# Edits to a minibinder against a gammaproteobacterial morphogenetic protein

Target, a morphogenetic protein from Gammaproteobacteria: MKERPILFNTQMVKAILEGRKTQTRRIINPQPTFKENTGFHWKGYMYGIGSDYAETMHNFTNRNCPFGRVGDQLWVRETFAIVPETAYRHSEVNKLNHPNDQELSIIYKQGFHLSKSGFSWKPSIHMPRWASRILLEITNVRVERLTDISVKDALSEGIEHKSMNCPRHEFFQLWNSVYGDMAHEQNNWVWVVEFKQV

Starting binder: MRALSASSSAAASAMDLAAQELVQELMDAIEDGDADKLSPEEKEIYRAAIERLLRHSSSSDSSFRAWLRSLLERLAQ

Predicted starting complex, target first:
């Protein structure tokens, strides 16, 4: 069992904590190519010689997924701040005492609903392991084409039900806001990681 | 045959995996008025994420690329 970091922005952290987000999709770099008779070609290697499609996907994913395998854990890095330990003592603010300085505490941007004063939010990638409050266990890993995402899977990505639009459409809009207008039409191969909060 | 570079989750690979979230995080910081308080080192993290997205975006996707470049300009100030 191995433990690795993963970053989520504040809205995705909210979706995880609310139980809506149980999957995440990440683009594979460089993109693999798939050939029906020889399987995946990635970084000069071939996967799937002598195997059926399901075994090929399983072997490729288990060997190469940078997040790990089923049973491995992911500790979430999110936007945070360091404040005096005395700050917000009488407020509904999630705090964690600093292990090496009893005068300091960590607070999290997700769930902070007060006016910010006297501190600045720090990038998620700087969060130390001891400050992480969310531990995820990987329950499934796979490789998919992006546009194979189902309605159920799109909801599991943490899309909010704010409109009458199809959840798949909402997910593609989110994807395109990051990867470019119409980027979902490239139909890239993605890592799909399913998880549960530990 | 083992895939070489499974352990190549070096800084470049980590940034590839995180770039989407980091750009969204930067946009939140801009909206909240916090972007002016970023240190040069922190700004470099977001700049690297934006450059990763530019590298992986289609050259025909000019409006999105222009948006990403405007974010780079914002960070340079």
């Amino acid at each position: 069992m191995k433990e690795r970091p993963i970053l989520f922005n504040t809205q995705m952290v909210k979706a995880i904590l609310e139980g809506r987000k149980t999957q995440t999709r990440r683009i594979i770099n460089p993109q693999p190519t798939f050939k029906e008779n020889t399987g995946f070609h990635w970084k000069g290697y071939m996967y799937g010689i002598g195997s059926d499609y399901a075994e090929t996907m399983h072997n490729f994913t288990n060997r190469n997924c940078p997040f790990g395998r089923v049973g491995d854990q992911l500790w979430v890095r999110e936007t945070f701040a360091i404040v005096p330990e005395t700050a917000y003592r009488h407020s509904e603010v999630n705090k964690l005492n600093h292990p090496n300085d009893q005068e300091l505490s960590i607070i999290y941007k997700q769930g902070f609903h007060l006016s910010k004063s006297g501190f600045s939010w720090k990038p998620s990638i700087h969060m130390p392991r001891w400050a992480s409050r969310i531990l995820l266990e990987i329950t499934n890993v796979r490789v998919e084409r992006l546009t194979d995402i189902s309605v159920k899977d799109a909801l599991s990505e943490g899309i909010e039900h704010k409109s009458m639009n199809c959840p798949r459409h909402e997910f593609f809009q989110l994807w395109n806001s990051v990867y470019g207008d119409m980027a979902h039409e490239q139909n890239n191969w993605v890592w799909v990681v399913e998880f549960k909060q530990v | 045959m083992r895939a070489l570079s499974a352990s190549s989750s070096a800084a470049a690979s980590a940034m590839d995996l995180a770039a989407q979230e980091l750009v969204q995080e930067l946009m939140d910081a801009i909206e909240d008025g916090d972007a002016d308080k970023l240190s040069p080192e922190e700004k470099e993290i977001y700049r690297a994420a934006i450059e990763r997205l530019l590298r992986h975006s289609s050259s025909s996707d000019s409006s999105f690329r222009a948006w990403l470049r405007s974010l780079l300009e914002r960070l340079a100030q």

All structures and effects described here come from structure prediction, and no binding was measured.

## Variant 1: Q20P

Q20P is predicted to strengthen binding greatly and becomes the working design. Gln20, in the binder's first helix, lies against target Val178 and Tyr179 and hydrogen-bonds to the tyrosine. Proline keeps the packing without the bond. The binder also repositions, losing its Leu17 backbone hydrogen bond to target Arg26 and contacts with target Phe8 and Asn9. A compact nonpolar ring may suit this hydrophobic patch, but the contacts alone do not explain the gain.

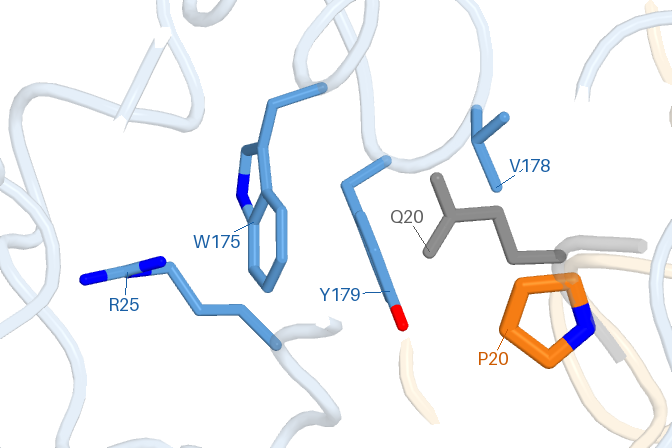
Q20P beside target Arg25, Trp175, Val178 and Tyr179, with the old side chain in gray, the new in orange and target residues in blue. Each close-up shows one of several predicted models, with close polar atoms joined by dashes; a bond that most other predictions lack is treated as absent in the text.

## Variant 2: E25S

With E25S, computed binding drops sharply, and the edit is discarded. Glu25, in the first helix, hydrogen-bonds to target Thr79 and to both the side chain and backbone of Ser124, while resting against Pro123. The serine variant has no reliably predicted complex. Serine is probably too short to replace a carboxylate that accepts bonds from several donors.

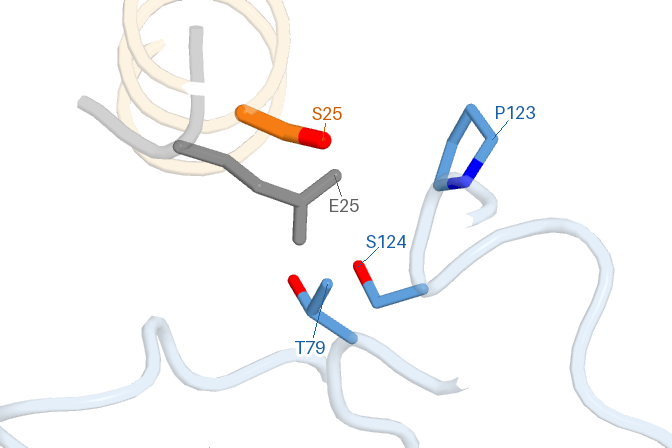
E25S with target Thr79, Pro123 and Ser124.

## Variant 3: L17V+D34P

L17V+D34P is predicted to bind much worse and is dropped. Val17 keeps the first helix's contact with target Pro66 and adds Phe67. In the binder's following loop, proline removes Asp34's salt bridge to target Lys116 and makes no lasting contact. The lost charge pair or a stiffer loop may be responsible, although neither edit is tested alone.

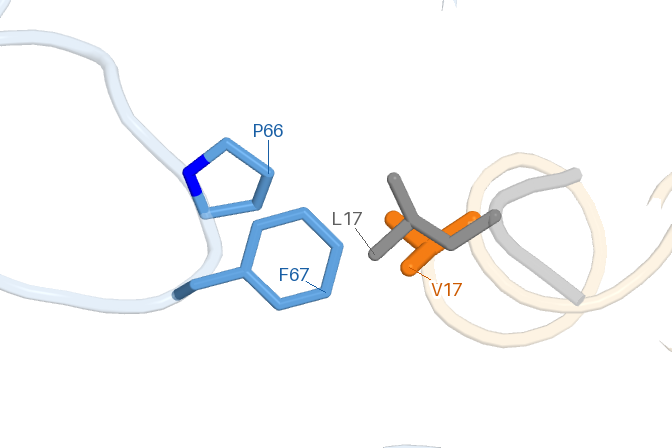
L17V with target Pro66 and Phe67.

## Variant 4: L22I+D32L+F64I

L22I+D32L+F64I is predicted to be strongly deleterious and is not kept. In the working design, binder Leu22 contacts target Leu7 and Ile125, Asp32 pairs with target Lys109, and Phe64 covers target Val178 to Gly180. The edits reshape one hydrophobic side chain, remove a charge and replace an aromatic ring. The variant cannot be placed with confidence, and any of these changes could contribute.

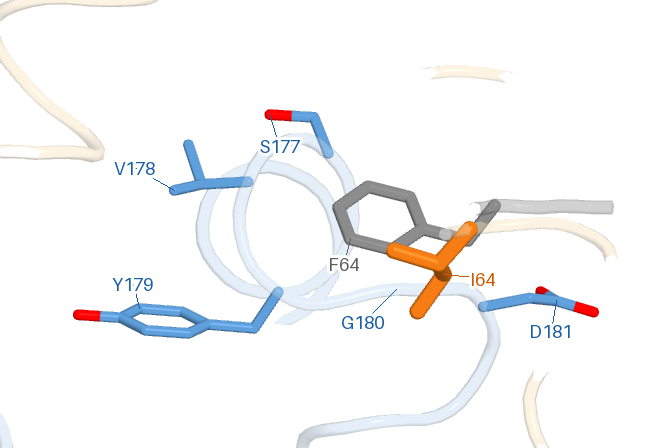
F64I, overlaid on the earlier pose, with target Ser177 to Asp181.

## Variant 5: H56M+F64W

The modelled interaction gets stronger with H56M+F64W, and both edits enter the working design. Trp64, in the third helix, keeps phenylalanine's contacts with target Val178, Tyr179 and Gly180 and adds a hydrogen bond to the Val178 backbone, which an indole NH can donate. Position 56, in the second helix, trades a glancing contact with target Asn29 for one with Ile27. Binder Leu53 also meets target Tyr179, while Pro20 leaves Val178. Tryptophan is a plausible source of the gain, but its effect is not isolated.

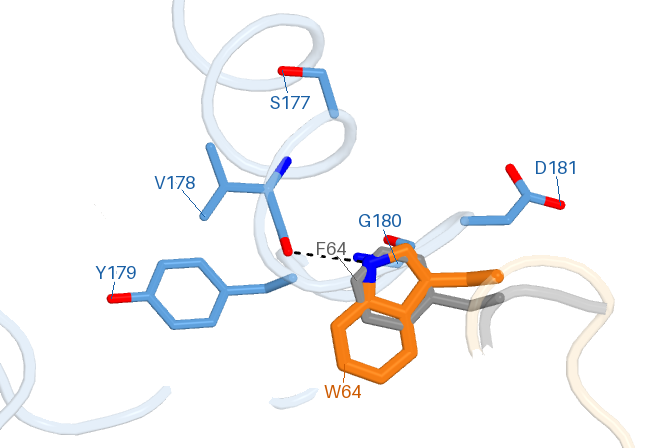
F64W with target Ser177 to Asp181.

## Variant 6: L17R

L17R is predicted to weaken binding, so leucine stays. Arginine still touches target Pro66, but binder Leu53 loses its contact with target Tyr179. A long, charged side chain may fit this nonpolar spot less well and disturb packing elsewhere.

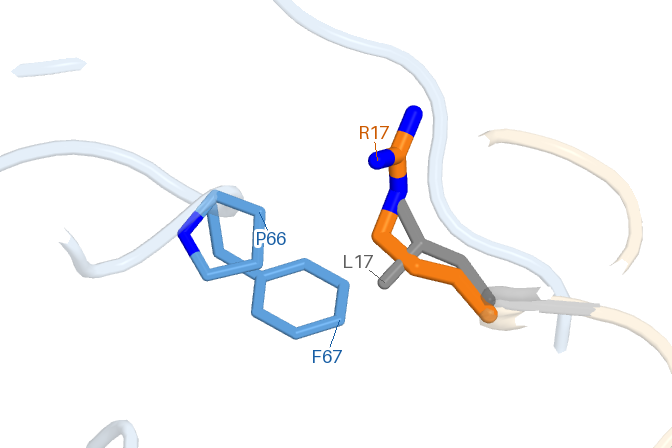
L17R with target Pro66 and Phe67.

## Variant 7: A3P+L17R

Computed binding falls steeply for A3P+L17R, which is set aside. Ala3, near the binder's N terminus, has no persistent target contact, whereas Leu17 rests on target Pro66. The variant's binding geometry is uncertain. Because L17R alone costs less, the proline seems to add to the penalty, for reasons the contacts do not reveal.

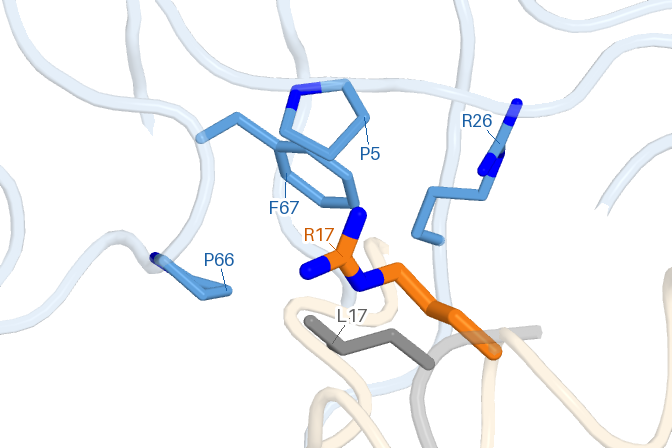
L17R, overlaid on the earlier pose, with target Pro5, Arg26, Pro66 and Phe67.

## Variant 8: D32E

D32E is predicted to be neutral and is not adopted. At the end of the binder's first helix, either acid forms a salt bridge with target Lys109. The flexible lysine presumably accommodates the extra methylene.

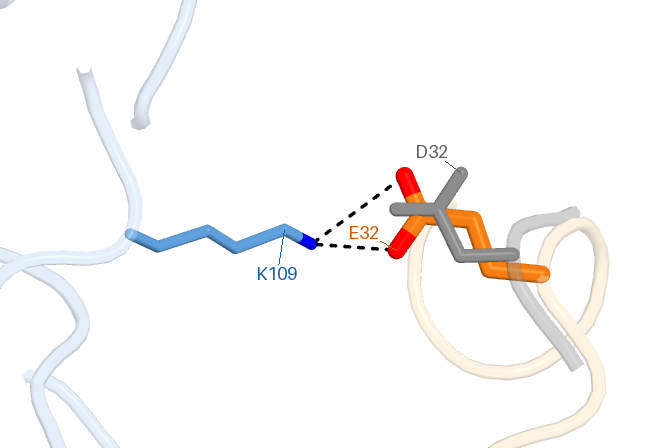
D32E with target Lys109.

## Variant 9: Q24V

Q24V leaves computed binding about the same, and glutamine is retained. In the first helix, Gln24 hydrogen-bonds to target Asn9 and touches Val178. Valine only rests against Asn9, but binder Glu21 now hydrogen-bonds to that residue's side chain and backbone, giving up its packing against target Arg26. This exchange may offset the loss.

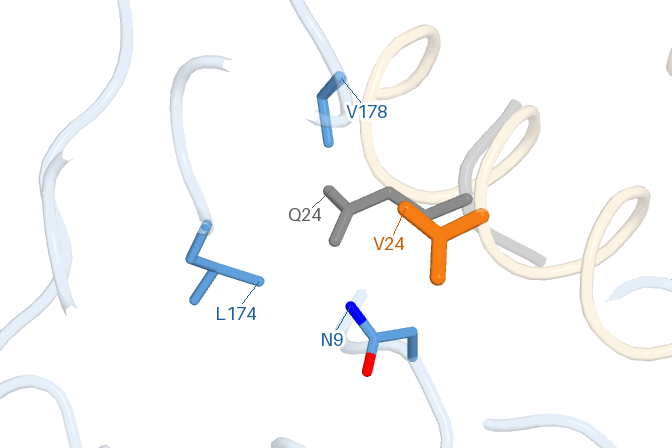
Q24V with target Asn9, Leu174 and Val178.

## Variant 10: D32E+K37M+Y46E

D32E+K37M+Y46E is predicted to bind far worse and is discarded; no dependable complex emerges. D32E is tolerated alone, which points toward the other edits. Methionine removes the positive charge of binder Lys37 near target Lys116, which should be electrostatically harmless. Glutamate replaces Tyr46, a second-helix ring lying against target Pro123. Losing that packing is the likelier cause, though this remains an inference.

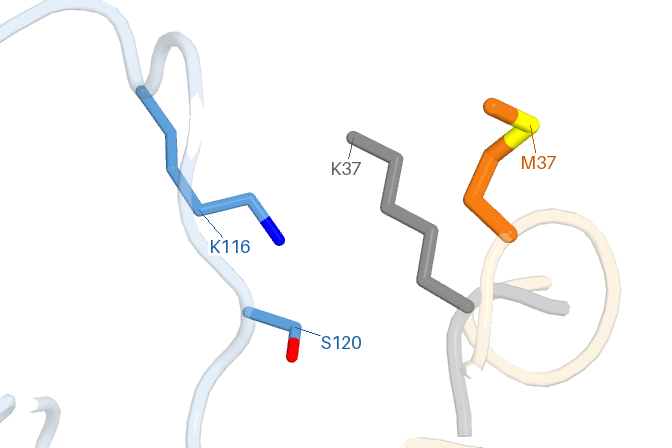
K37M, overlaid on the earlier pose, with target Lys116 and Ser120.

## Variant 11: L17V+E25Y

For L17V+E25Y the modelled interaction gets much weaker, and neither edit is kept. The binder's position becomes uncertain, whereas Val17 still reaches target Pro66 in variant 3. Suspicion therefore falls on Tyr25, whose bulky ring is unlikely to reproduce glutamate's hydrogen bonds to target Thr79 and Ser124.

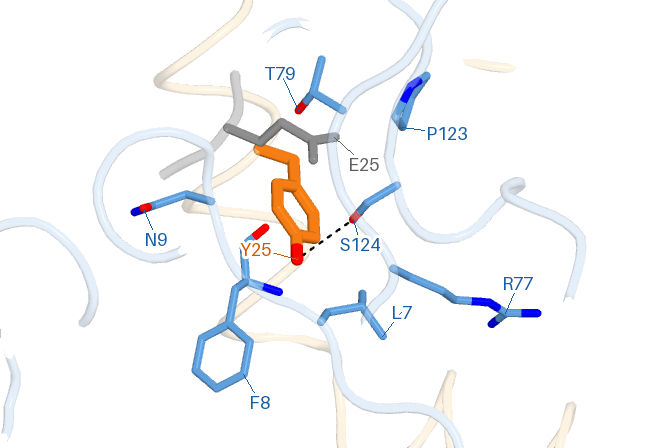
E25Y with target Leu7, Phe8, Asn9, Arg77, Thr79, Pro123 and Ser124.

## Variant 12: D32E+K37P

D32E+K37P is predicted to weaken binding severely and is dropped. The binder settles differently, with neither edited residue in sustained contact. Its Asp36 now engages target Lys116, Ser120 and Trp121, but the salt bridges from positions 32 and 34 disappear, as do the hydrogen bonds from Gln24 to target Asn9 and from Trp64 to target Val178. Since D32E alone is neutral, proline probably distorts the loop.

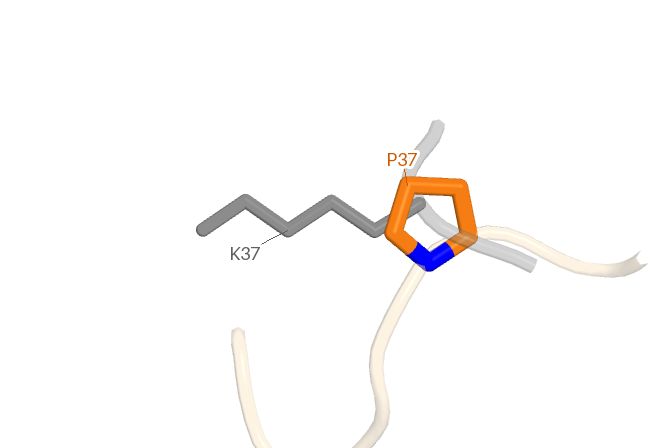
K37P, with the old binder overlaid on the new pose and no target residue near enough to draw.

## Variant 13: E21M

E21M makes little difference to predicted binding, and the working design stands. Glu21, in the first helix, contacts target Leu7 and forms a salt bridge with Arg26. Methionine gives up the bridge and lies along target Leu7, Phe8, Asn9 and Met12. The added packing appears to balance the lost charge pair.

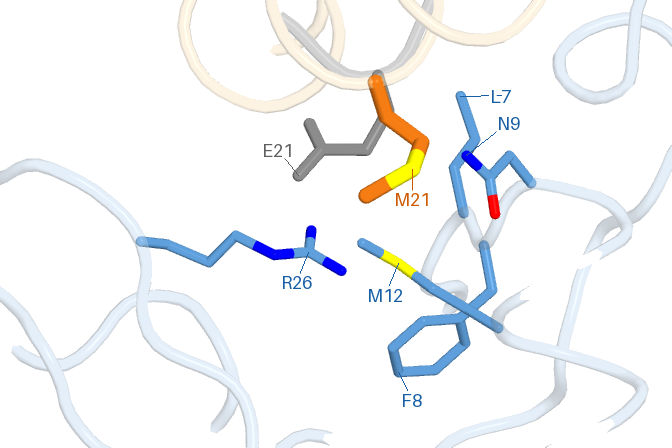
E21M with target Leu7, Phe8, Asn9, Met12 and Arg26.

## Variant 14: A6L+K37E+E42D

Computed binding goes up with A6L+K37E+E42D, which becomes the working design. Binder Glu37 turns a like-charge encounter with target Lys116 into a salt bridge, and nearby Asp34 gains a bridge to target Lys109. Asp42, in the second helix, preserves glutamate's pairing with target Lys122 and contact with Pro123. Neither residue at position 6 holds a target contact. The charge reversal is the most evident explanation, although it is not tested separately.

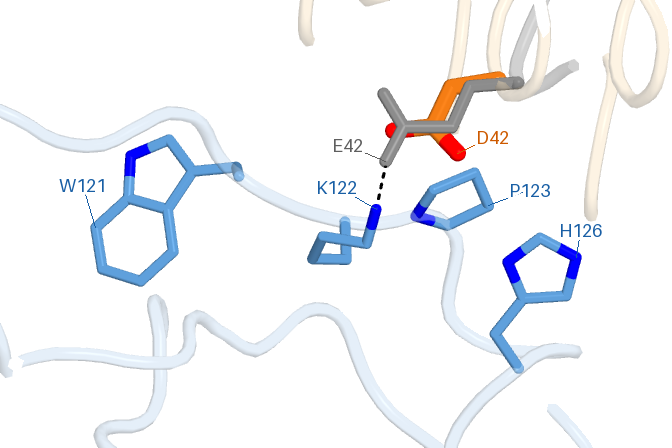
E42D with target Trp121, Lys122, Pro123 and His126.

## Variant 15: E25T+D34A

E25T+D34A is predicted to be highly deleterious and is not carried forward. The complex cannot be modelled convincingly. Threonine probably falls short of binder Glu25's partners, target Thr79 and Ser124. Alanine cannot form Asp34's salt bridges to target Lys109 and Lys116, and offers less surface to Trp121. Either loss could matter.

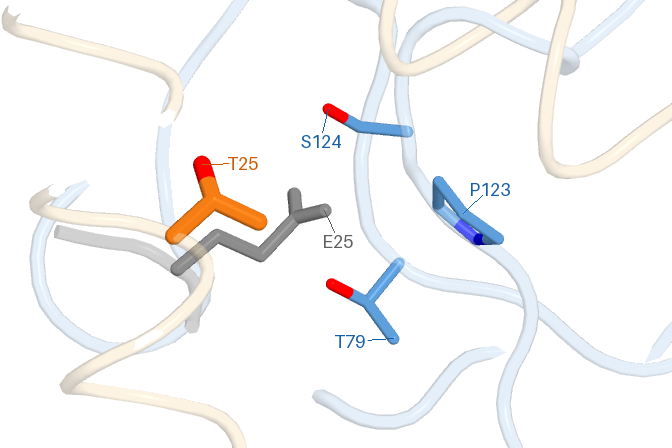
E25T, overlaid on the earlier pose, with target Thr79, Pro123 and Ser124.

## Variant 16: D42T

D42T is predicted to bind about equally well, and aspartate remains. Threonine keeps the contact with target Pro123 but loses the salt bridge to Lys122. Binder Glu25 also releases target Thr79, and Asp34 releases Lys109. These interactions appear dispensable here, although the contacts show no compensation.

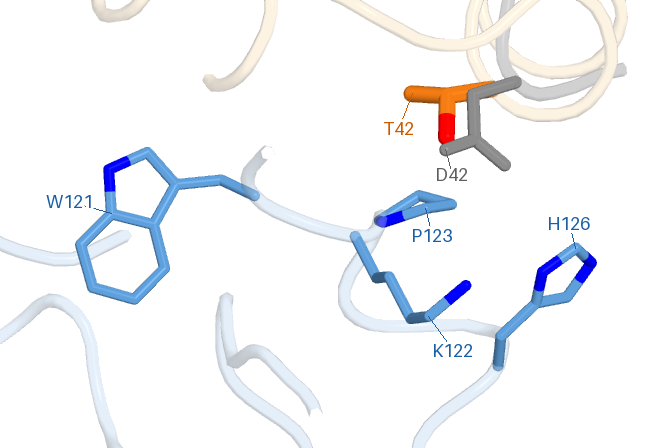
D42T with target Trp121, Lys122, Pro123 and His126.

## Variant 17: E25R+L53I

With E25R+L53I, computed binding goes down sharply, and the pair is discarded. No trustworthy placement is found. Binder Leu53, in the second helix, only grazes target Val178, whereas Glu25 is closely engaged with target Ser124 and Thr79. Replacing that hydrogen-bond acceptor with a positively charged donor is the more probable cause, though isoleucine may contribute.

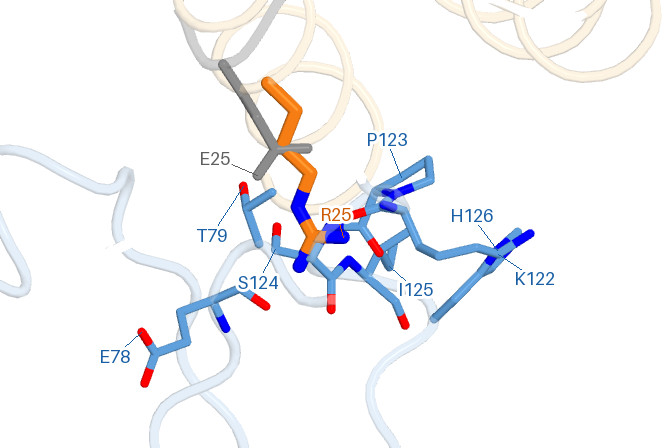
E25R, overlaid on the earlier pose, with target Glu78, Thr79 and Lys122 to His126.

## Final design

The best design is variant 14, which carries A6L+Q20P+K37E+E42D+H56M+F64W. It is predicted to bind far better than the starting binder, with a confidently modelled interface.

Final binder: MRALSLSSSAAASAMDLAAPELVQELMDAIEDGDADELSPEDKEIYRAAIERLLRMSSSSDSSWRAWLRSLLERLAQ

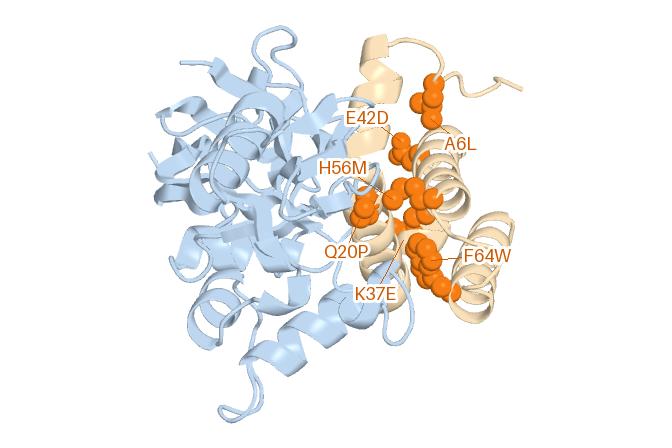
The final complex, with the target in pale blue, the binder in pale orange and side chains that differ from the start as orange spheres.

## What the predictions favor

The predictions favor glutamate at binder position 25, reaching the side chain and backbone of target Ser124. Every variant replacing it loses much of its computed binding, although only serine is tested alone.

Nonpolar surfaces supply the surrounding fit. Binder Pro20 and Trp64 cover the target's Val178 to Gly180 stretch, with tryptophan also bonding to the backbone. Only proline's predicted benefit is isolated. Leucine is preferred to arginine at binder position 17, against target Pro66. Binder Leu22 meets target Leu7 and Ile125, and Tyr46 meets target Pro123; both are worth retaining, though they are changed only alongside other edits.

Facing target Lys109 and Lys116, the predictions favor acids at binder positions 32, 34 and 37, with either acid serving at 32. Binder positions 21, 24 and 42 are more permissive, accepting methionine, valine and threonine respectively without predicted gain.

The changes to avoid are replacing Glu25, placing positive charge at binder position 17 or 37 and, on evidence from combined edits, removing Asp34 or introducing proline into the loop between the first two helices.